Designing a minibinder for Plakobranchidae profilin

The target is profilin from Plakobranchidae: MAPDKSKSRTNSTQSSTSSCDNKWEVYTQTLIEKGAVSGFGVYSNTHYHKWTSTLGFRVKPEELRVIISGFEDELPLRVEGIWINNTIYTFTRMGLNRRVMVGRNTASGAGCVLYLCRTCLLVATCEAQQSSLCFTTIERLGDVLTARDF

The starting binder is: QEFSPELQEVMDEAFEARRRYREKYSDEEELERARELMFLAMLILYLAYLGNDEDSEEAVIEARELMAEALQ

The two are predicted to dock like this:
């Protein structure tokens, strides 16, 4: 017997029922939806493990190590650039009393904003047209976390 | 930017809970896990605020669950 009904057209994403794990990614995707970032992630300062990120966003551990070291001495980043998932950004500035670092890929106009908190690093990337909103959003988030000793 | 009163209250709870989990845990791995959970609680509250409202009460419930897990 071969029923002639076509399968359901919607291949809706099967929500994971694990109550904790998938919900963080839903919240981080809000930054994408608001047009603030093209990618975002949060990484431990000590072991570089990912606490959360937008879907598909990655940063290599070696890239994280170099970025975090650059908050103490930015010279290597000024010379070699800021690397995020094999994409290079020219170091453009360090601000907010050495808590925020900004880079720009001059070929595409894309940007990155990195905010160093006490226990973690916030990493964001954006399209050229998003750069002002990205910086403002990440700065505010970092300031909220820093005020609460993170 | 000002948080709503409800959001500000939960953010203050997360900050106060920090002292409690530091008193509860002496092992560095446990402290790191508790810090991660507290960070996630604060992050989802902030992101619910940025998403403007629709799931603010759900975000508060989830944030409180994360804080409770950090203090278990």
């Amino acid at each position: 017997m071969a029923p002639d009904k076509s399968k359901s057209r919607t291949n809706s994403t099967q929500s994971s029922t694990s109550s904790c794990d998938n919900k963080w990614e839903v919240y981080t995707q809000t930054l994408i939806e608001k047009g603030a970032v093209s990618g975002f992630g949060v990484y431990s300062n000590t072991h570089y493990h990912k606490w959360t990120s937008t879907l598909g966003f990655r940063v290599k551990p070696e890239e994280l190590r170099v970025i975090i070291s650059g908050f103490e001495d930015e010279l290597p980043l000024r010379v070699e650039g800021i690397w995020i998932n094999n994409t290079i950004y020219t170091f453009t500035r360090m601000g907010l009393n050495r808590r925020v670092m900004v880079g720009r890929n001059t070929a595409s106009g894309a940007g990155c904003v990195l905010y160093l908190c006490r226990t973690c690093l916030l990493v964001a990337t954006c399209e050229a047209q998003q750069s002002s909103l990205c910086f403002t959003t990440i700065e505010r988030l970092g300031d909220v976390l820093t005020a609460r000793d993170f | 930017q000002e948080f709503s009163p409800e959001l500000q209250e939960v953010m203050d709870e997360a900050f106060e809970a920090r002292r409690r989990y530091r008193e509860k845990y002496s092992d560095e791995e446990e402290l790191e896990r508790a810090r991660e959970l507290m960070f996630l609680a604060m992050l989802i509250l902030y992101l619910a605020y940025l998403g403007n409202d629709e799931d603010s009460e759900e975000a508060v419930i989830e944030a409180r669950e994360l804080m409770a897990e950090a203090l278990q």

All structures and effects on binding described here come from computation, not experiment.

Problem: Evaluate how D12R and M38R together affect the starting binder, our first parent sequence.

Solution: The mutant is predicted to underperform and is dropped. Binder position 12, in helix 1, has no steady target contact either way. In helix 2, Arg38 keeps methionine's contact with target Phe150 and hydrogen-bonds to the target's Arg148 backbone, while binder Met11 loses Arg148. Added positive charge near that arginine may be unwelcome.

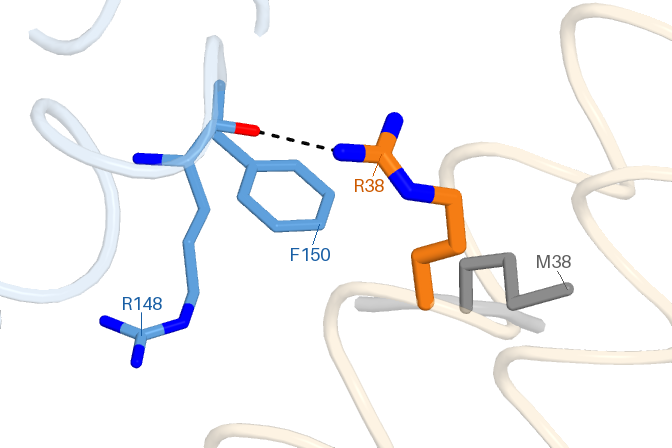
M38R beside Arg148 and Phe150, with the old side chain gray, the new one orange and target residues blue. In every panel, a dashed line is a polar contact in that particular model; the text follows the consensus of the predictions, so the two can differ.

Problem: Suppose F15V were present. Would the binder hold profilin more poorly?

Solution: No, it is predicted to bind better, and this mutant becomes the parent sequence. Valine in helix 1 still touches target Arg148. Binder Arg18 trades its salt bridge with target Asp149 for a hydrogen bond to the Arg148 backbone. The smaller side chain may let the helix settle differently, although binder Met11 and Phe39 lose some packing.

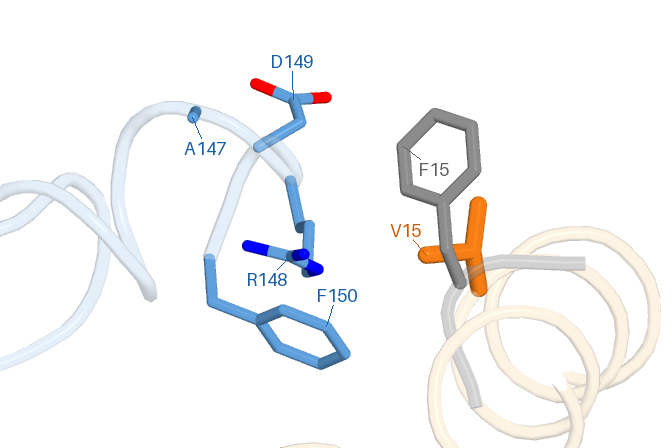
F15V with target Arg148, Asp149 and Phe150.

Problem: What consequence does R22P have for binding?

Solution: Predicted binding weakens, so Arg22 stays. This helix 1 arginine forms a salt bridge with target Asp149, despite lying near target Arg118. Proline makes no steady contact and, lacking a backbone NH, may also distort the helix.

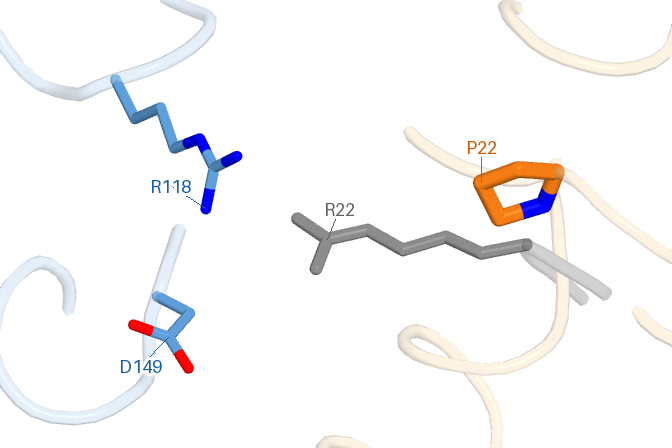
R22P with target Arg118 and Asp149.

Problem: Would you expect F3Y with L47M to loosen the binder's hold?

Solution: Yes, the modelled hold loosens greatly, and both are discarded. In the binder's opening loop, Phe3 rests on target Val144, whereas Tyr3 only grazes Arg148. In helix 2, Met47 retains leucine's contacts with target Tyr27 and Leu31 but swaps Thr28 for Thr30. Either the added hydroxyl or the more flexible chain could be responsible.

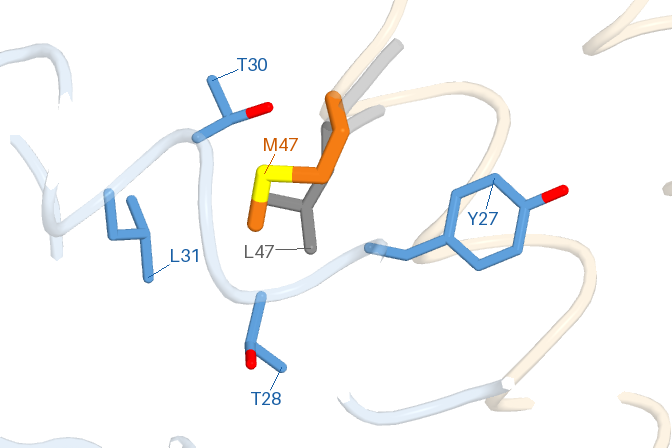
L47M with target Tyr27, Thr28, Thr30 and Leu31.

Problem: A14L with Y46F: keep or toss?

Solution: Keep; predicted binding improves, and both join the parent sequence. Binder position 14, in helix 1, only brushes target Phe150 before and after. In helix 2, Phe46 retains tyrosine's contacts with target Leu141 and Val144 and adds Arg140. A ring without a hydroxyl may suit this largely nonpolar patch, though the pair cannot separate the contributions.

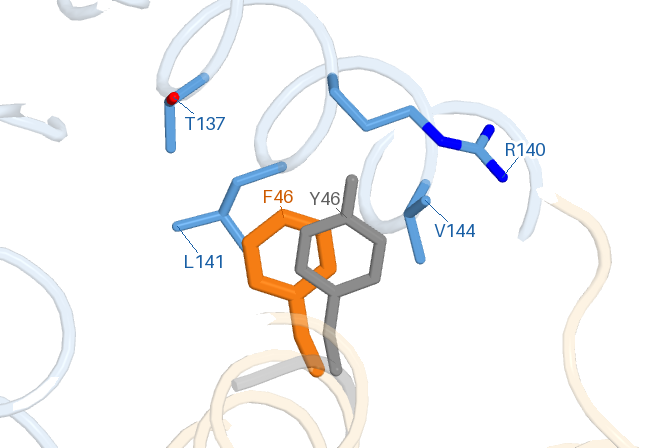
Y46F with target Thr137, Arg140, Leu141 and Val144.

Problem: How does E36Y affect the thermodynamic favourability of binding?

Solution: It is predicted to fall, so Glu36 stays. Both residues lie against target Trp51 from helix 2, and tyrosine adds a hydrogen bond to its backbone. However, binder Phe39 loses target Leu122 and binder Leu40 loses target Thr52, suggesting that the bulky ring unsettles its neighbours.

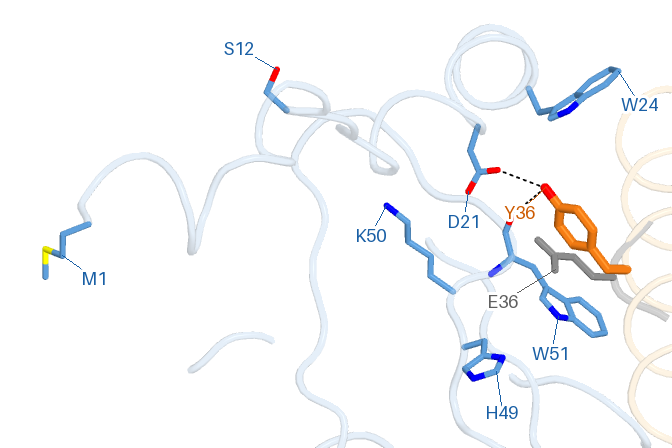
E36Y with target Trp24, His49, Lys50 and Trp51.

Problem: Evaluate M11L with R35A against the parent sequence.

Solution: The mutant is predicted to bind less well and is set aside. Binder Met11 in helix 1 lies against target Arg148, which leucine scarcely reaches. Binder Arg35 in helix 2 spans target Trp51 and Thr119, while alanine just skims Trp51. Both positions plausibly need the longer reach.

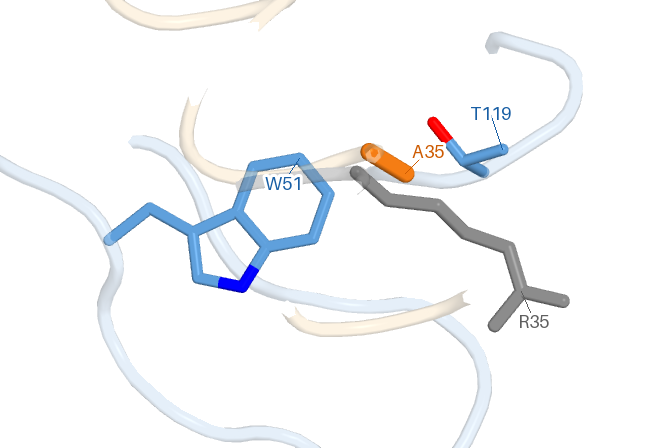
R35A with target Trp51 and Thr119.

Problem: Suppose R18L and E36M were present. Would binding suffer?

Solution: No, it is predicted to be about as good, and the parent sequence stands. Binder Arg18 in helix 1 hydrogen-bonds to the backbone of target Arg148 and Asp149; leucine instead packs against Arg148 and Phe150. Binder Met36, like glutamate, touches target Trp51. Nonpolar contact may compensate for the lost hydrogen bonds.

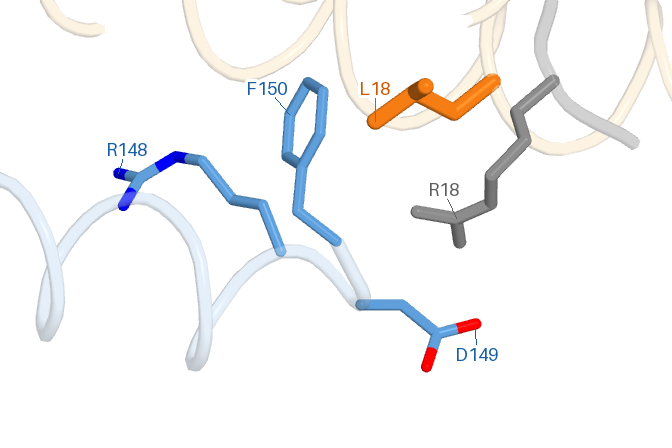
R18L with target Arg148, Asp149 and Phe150.

Problem: What do Q1M and M42I together do to binding?

Solution: Predicted binding strengthens, and both enter the parent sequence. At the binder's tip, Gln1 makes a backbone hydrogen bond to target Arg140, whereas Met1 packs against Arg140 and Val144. In helix 2, Ile42 keeps target Leu145 and Phe150 but gives up Arg148. The gain could reflect added nonpolar cover, the more rigid isoleucine, or both.

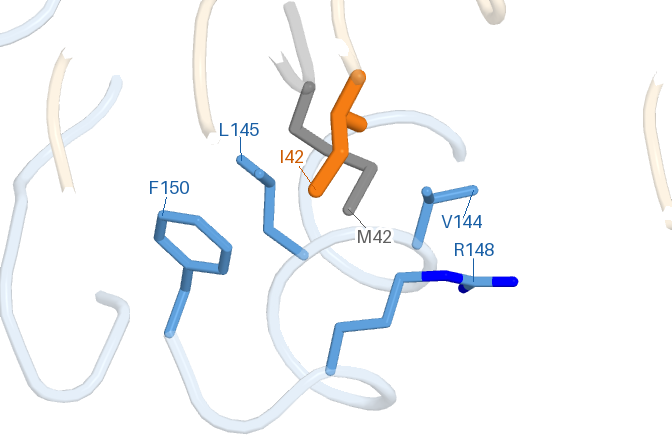
M42I with target Val144, Leu145, Arg148 and Phe150.

Problem: Would you expect R18E with L66I to loosen the hold?

Solution: Yes, the predicted loss is large, and neither is kept. Binder Glu18 forms a salt bridge with target Arg148 but forfeits arginine's hydrogen bonds to the target backbone. It also brings negative charge toward target Asp149, which may matter since neutral leucine is tolerated alongside E36M. Binder Ile66 in helix 3 touches target Trp24 as leucine does, but its fit may differ.

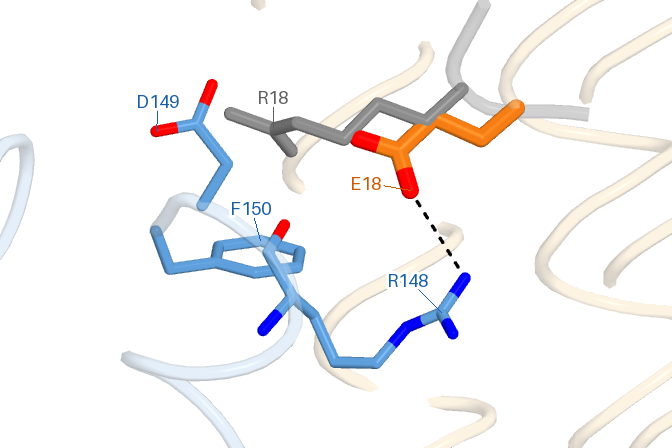
R18E with target Arg148, Asp149 and Phe150.

Problem: E54F: keep or toss?

Solution: Toss; predicted binding worsens. Glu54, in a binder loop, has no steady target contact, while phenylalanine reaches target Tyr27 and Thr30. The added contacts do not explain the decline.

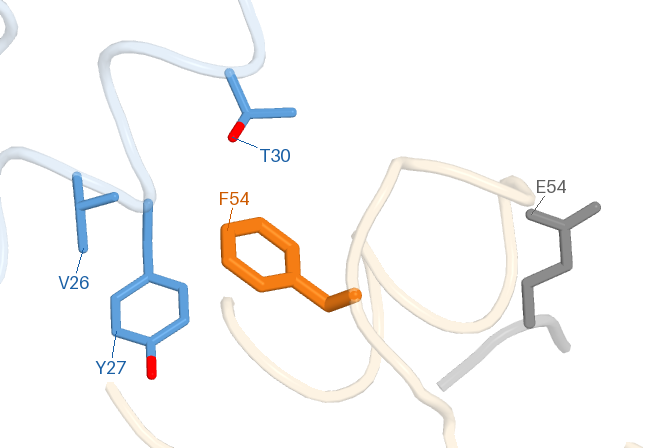
E54F with target Val26, Tyr27 and Thr30, the old binder overlaid on the new pose.

Problem: How do L40R and I42W affect the favourability of binding?

Solution: It drops sharply in the model, so both helix 2 substitutions are rejected. Binder Arg40 keeps target Trp24 and hydrogen-bonds to the Trp51 backbone, but loses leucine's contact with Thr52. Binder Trp42 keeps target Phe150 and exchanges Leu145 for Arg148. Charge at one nonpolar site and bulk at the other are both plausible causes.

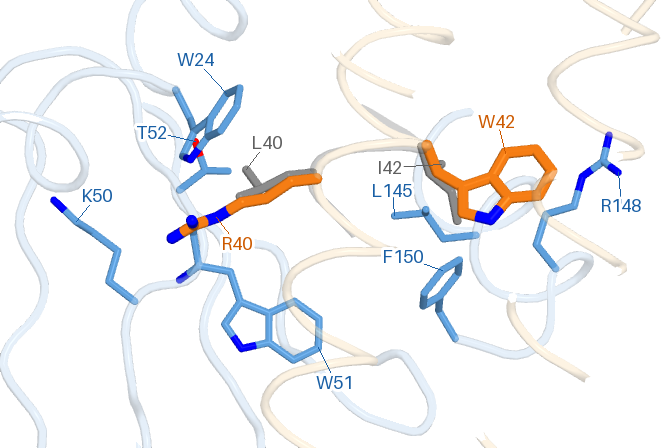
L40R and I42W with target Trp24, Trp51, Thr52, Leu145, Arg148 and Phe150.

Problem: Evaluate Q8L against the parent sequence.

Solution: The mutant is expected to perform far worse, so Gln8 remains. Either residue at this helix 1 position only grazes target Arg148. Binder Arg18 loses its packing against target Asp149, but that hardly explains so large an effect.

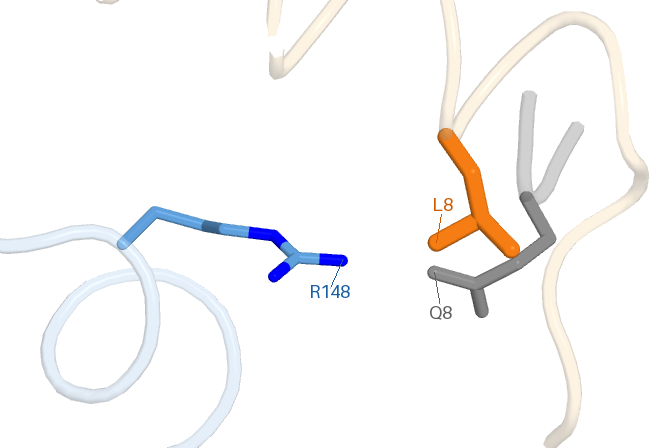
Q8L with target Arg148.

Problem: Suppose F39W were present. Would this make a poorer binder?

Solution: Yes, a poorer one by prediction, and Phe39 stays. From helix 2, it sits against target Val42, Trp51 and Leu145. Tryptophan loses Val42 while reaching Trp24, Cys120 and Phe150. Binder Arg22 loses its salt bridge to target Asp149, and binder Glu32 its hydrogen bond to target Ser44, so the larger ring may shift the binder.

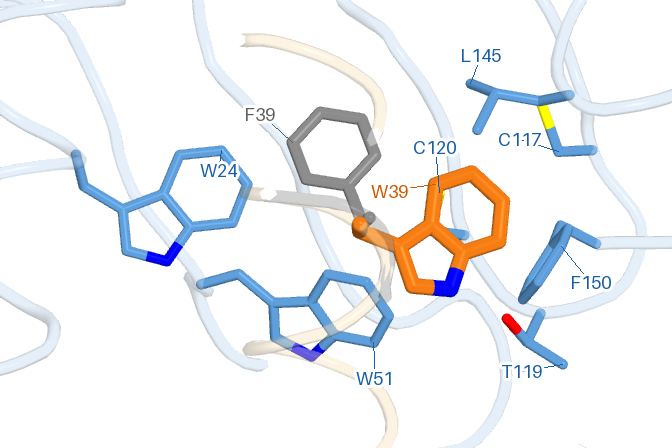
F39W with target Trp24, Trp51, Cys120, Leu145 and Phe150.

Problem: What consequence do L40Q and L66I have for binding?

Solution: Predicted binding becomes much weaker, and both are dropped. Like arginine, binder Gln40 keeps target Trp24 and bonds to the Trp51 backbone but loses Thr52. Binder Ile66 still touches Trp24. Position 40 seems to prefer a nonpolar residue, but L66I also appears in another mutant predicted to be much weaker and may contribute.

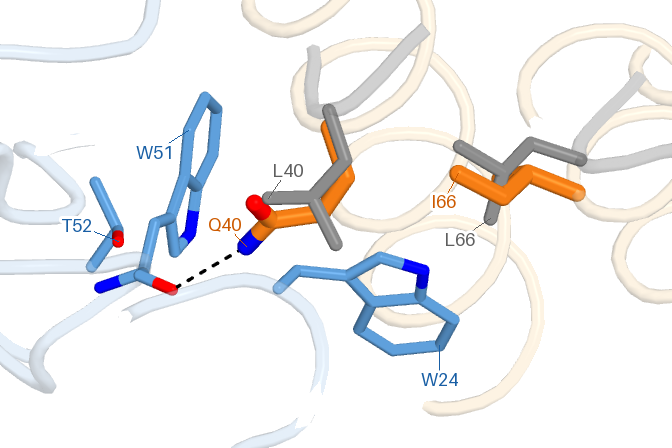
L40Q and L66I with target Trp24, Trp51 and Thr52.

Problem: Would you expect R35E with I42M to loosen the hold?

Solution: Yes, the computed hold loosens, and the parent sequence is retained. Binder Glu35 keeps target Trp51 but, like alanine, misses Thr119. Restoring binder Met42 adds target Val144 and Arg148 to isoleucine's contacts. The shorter, oppositely charged residue at 35 may be the cost, though neither substitution is tested alone.

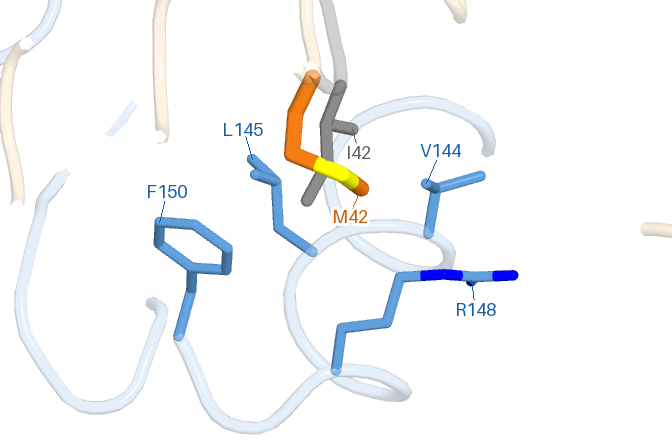
I42M with target Val144, Leu145, Arg148 and Phe150.

Problem: F46Y: keep or toss?

Solution: Toss; predicted binding worsens. Both rings at binder position 46 contact target Thr137, Arg140 and Leu141, and tyrosine adds a hydrogen bond to the Thr137 backbone. That bond may not repay the cost of removing the hydroxyl from water. This lone reversal supports a role for Y46F in the earlier gain.

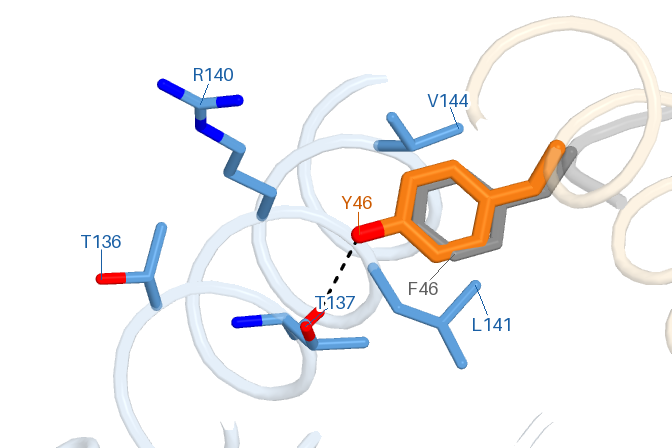
F46Y with target Thr137, Arg140, Leu141 and Val144.

The best design carries Q1M, A14L, F15V, M42I and Y46F. It has a confidently modelled interface and is predicted to bind far better than the starting binder.

Its sequence is: MEFSPELQEVMDELVEARRRYREKYSDEEELERARELMFLAILILFLAYLGNDEDSEEAVIEARELMAEALQ

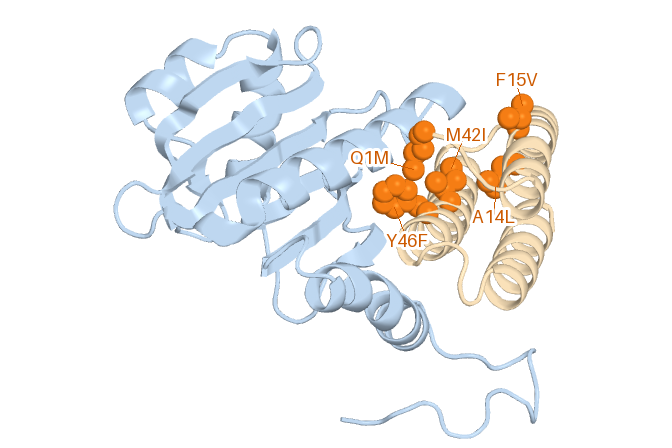
The final complex, with the target pale blue, the binder pale orange and side chains that differ from the start as orange spheres.

The predictions favor a well-fitted nonpolar face on binder helix 2: Phe39 against target Val42, Trp51 and Leu145, Ile42 against Leu145 and Phe150, and Phe46 against Leu141. Binder Leu40, Ile44, Leu47 and, from helix 3, Leu66 cover the target's Trp24, Tyr27 and Leu31 region. Binder Met1, Phe3 and Met11 gather around target Val144, with a small valine preferred to phenylalanine at binder position 15.

At the rim, the predictions favor long side chains: binder Arg22 pairing with target Asp149, Arg35 reaching Thr119, and Arg18 bonding to the target backbone. They disfavor larger rings at binder positions 36 and 39, a hydroxyl at 46, proline at 22, leucine at 8 and phenylalanine at 54. Paired substitutions also caution against polar residues at 40, tryptophan at 42 and negative charge at 18. An extra contact or hydrogen bond alone is no guarantee of better predicted binding.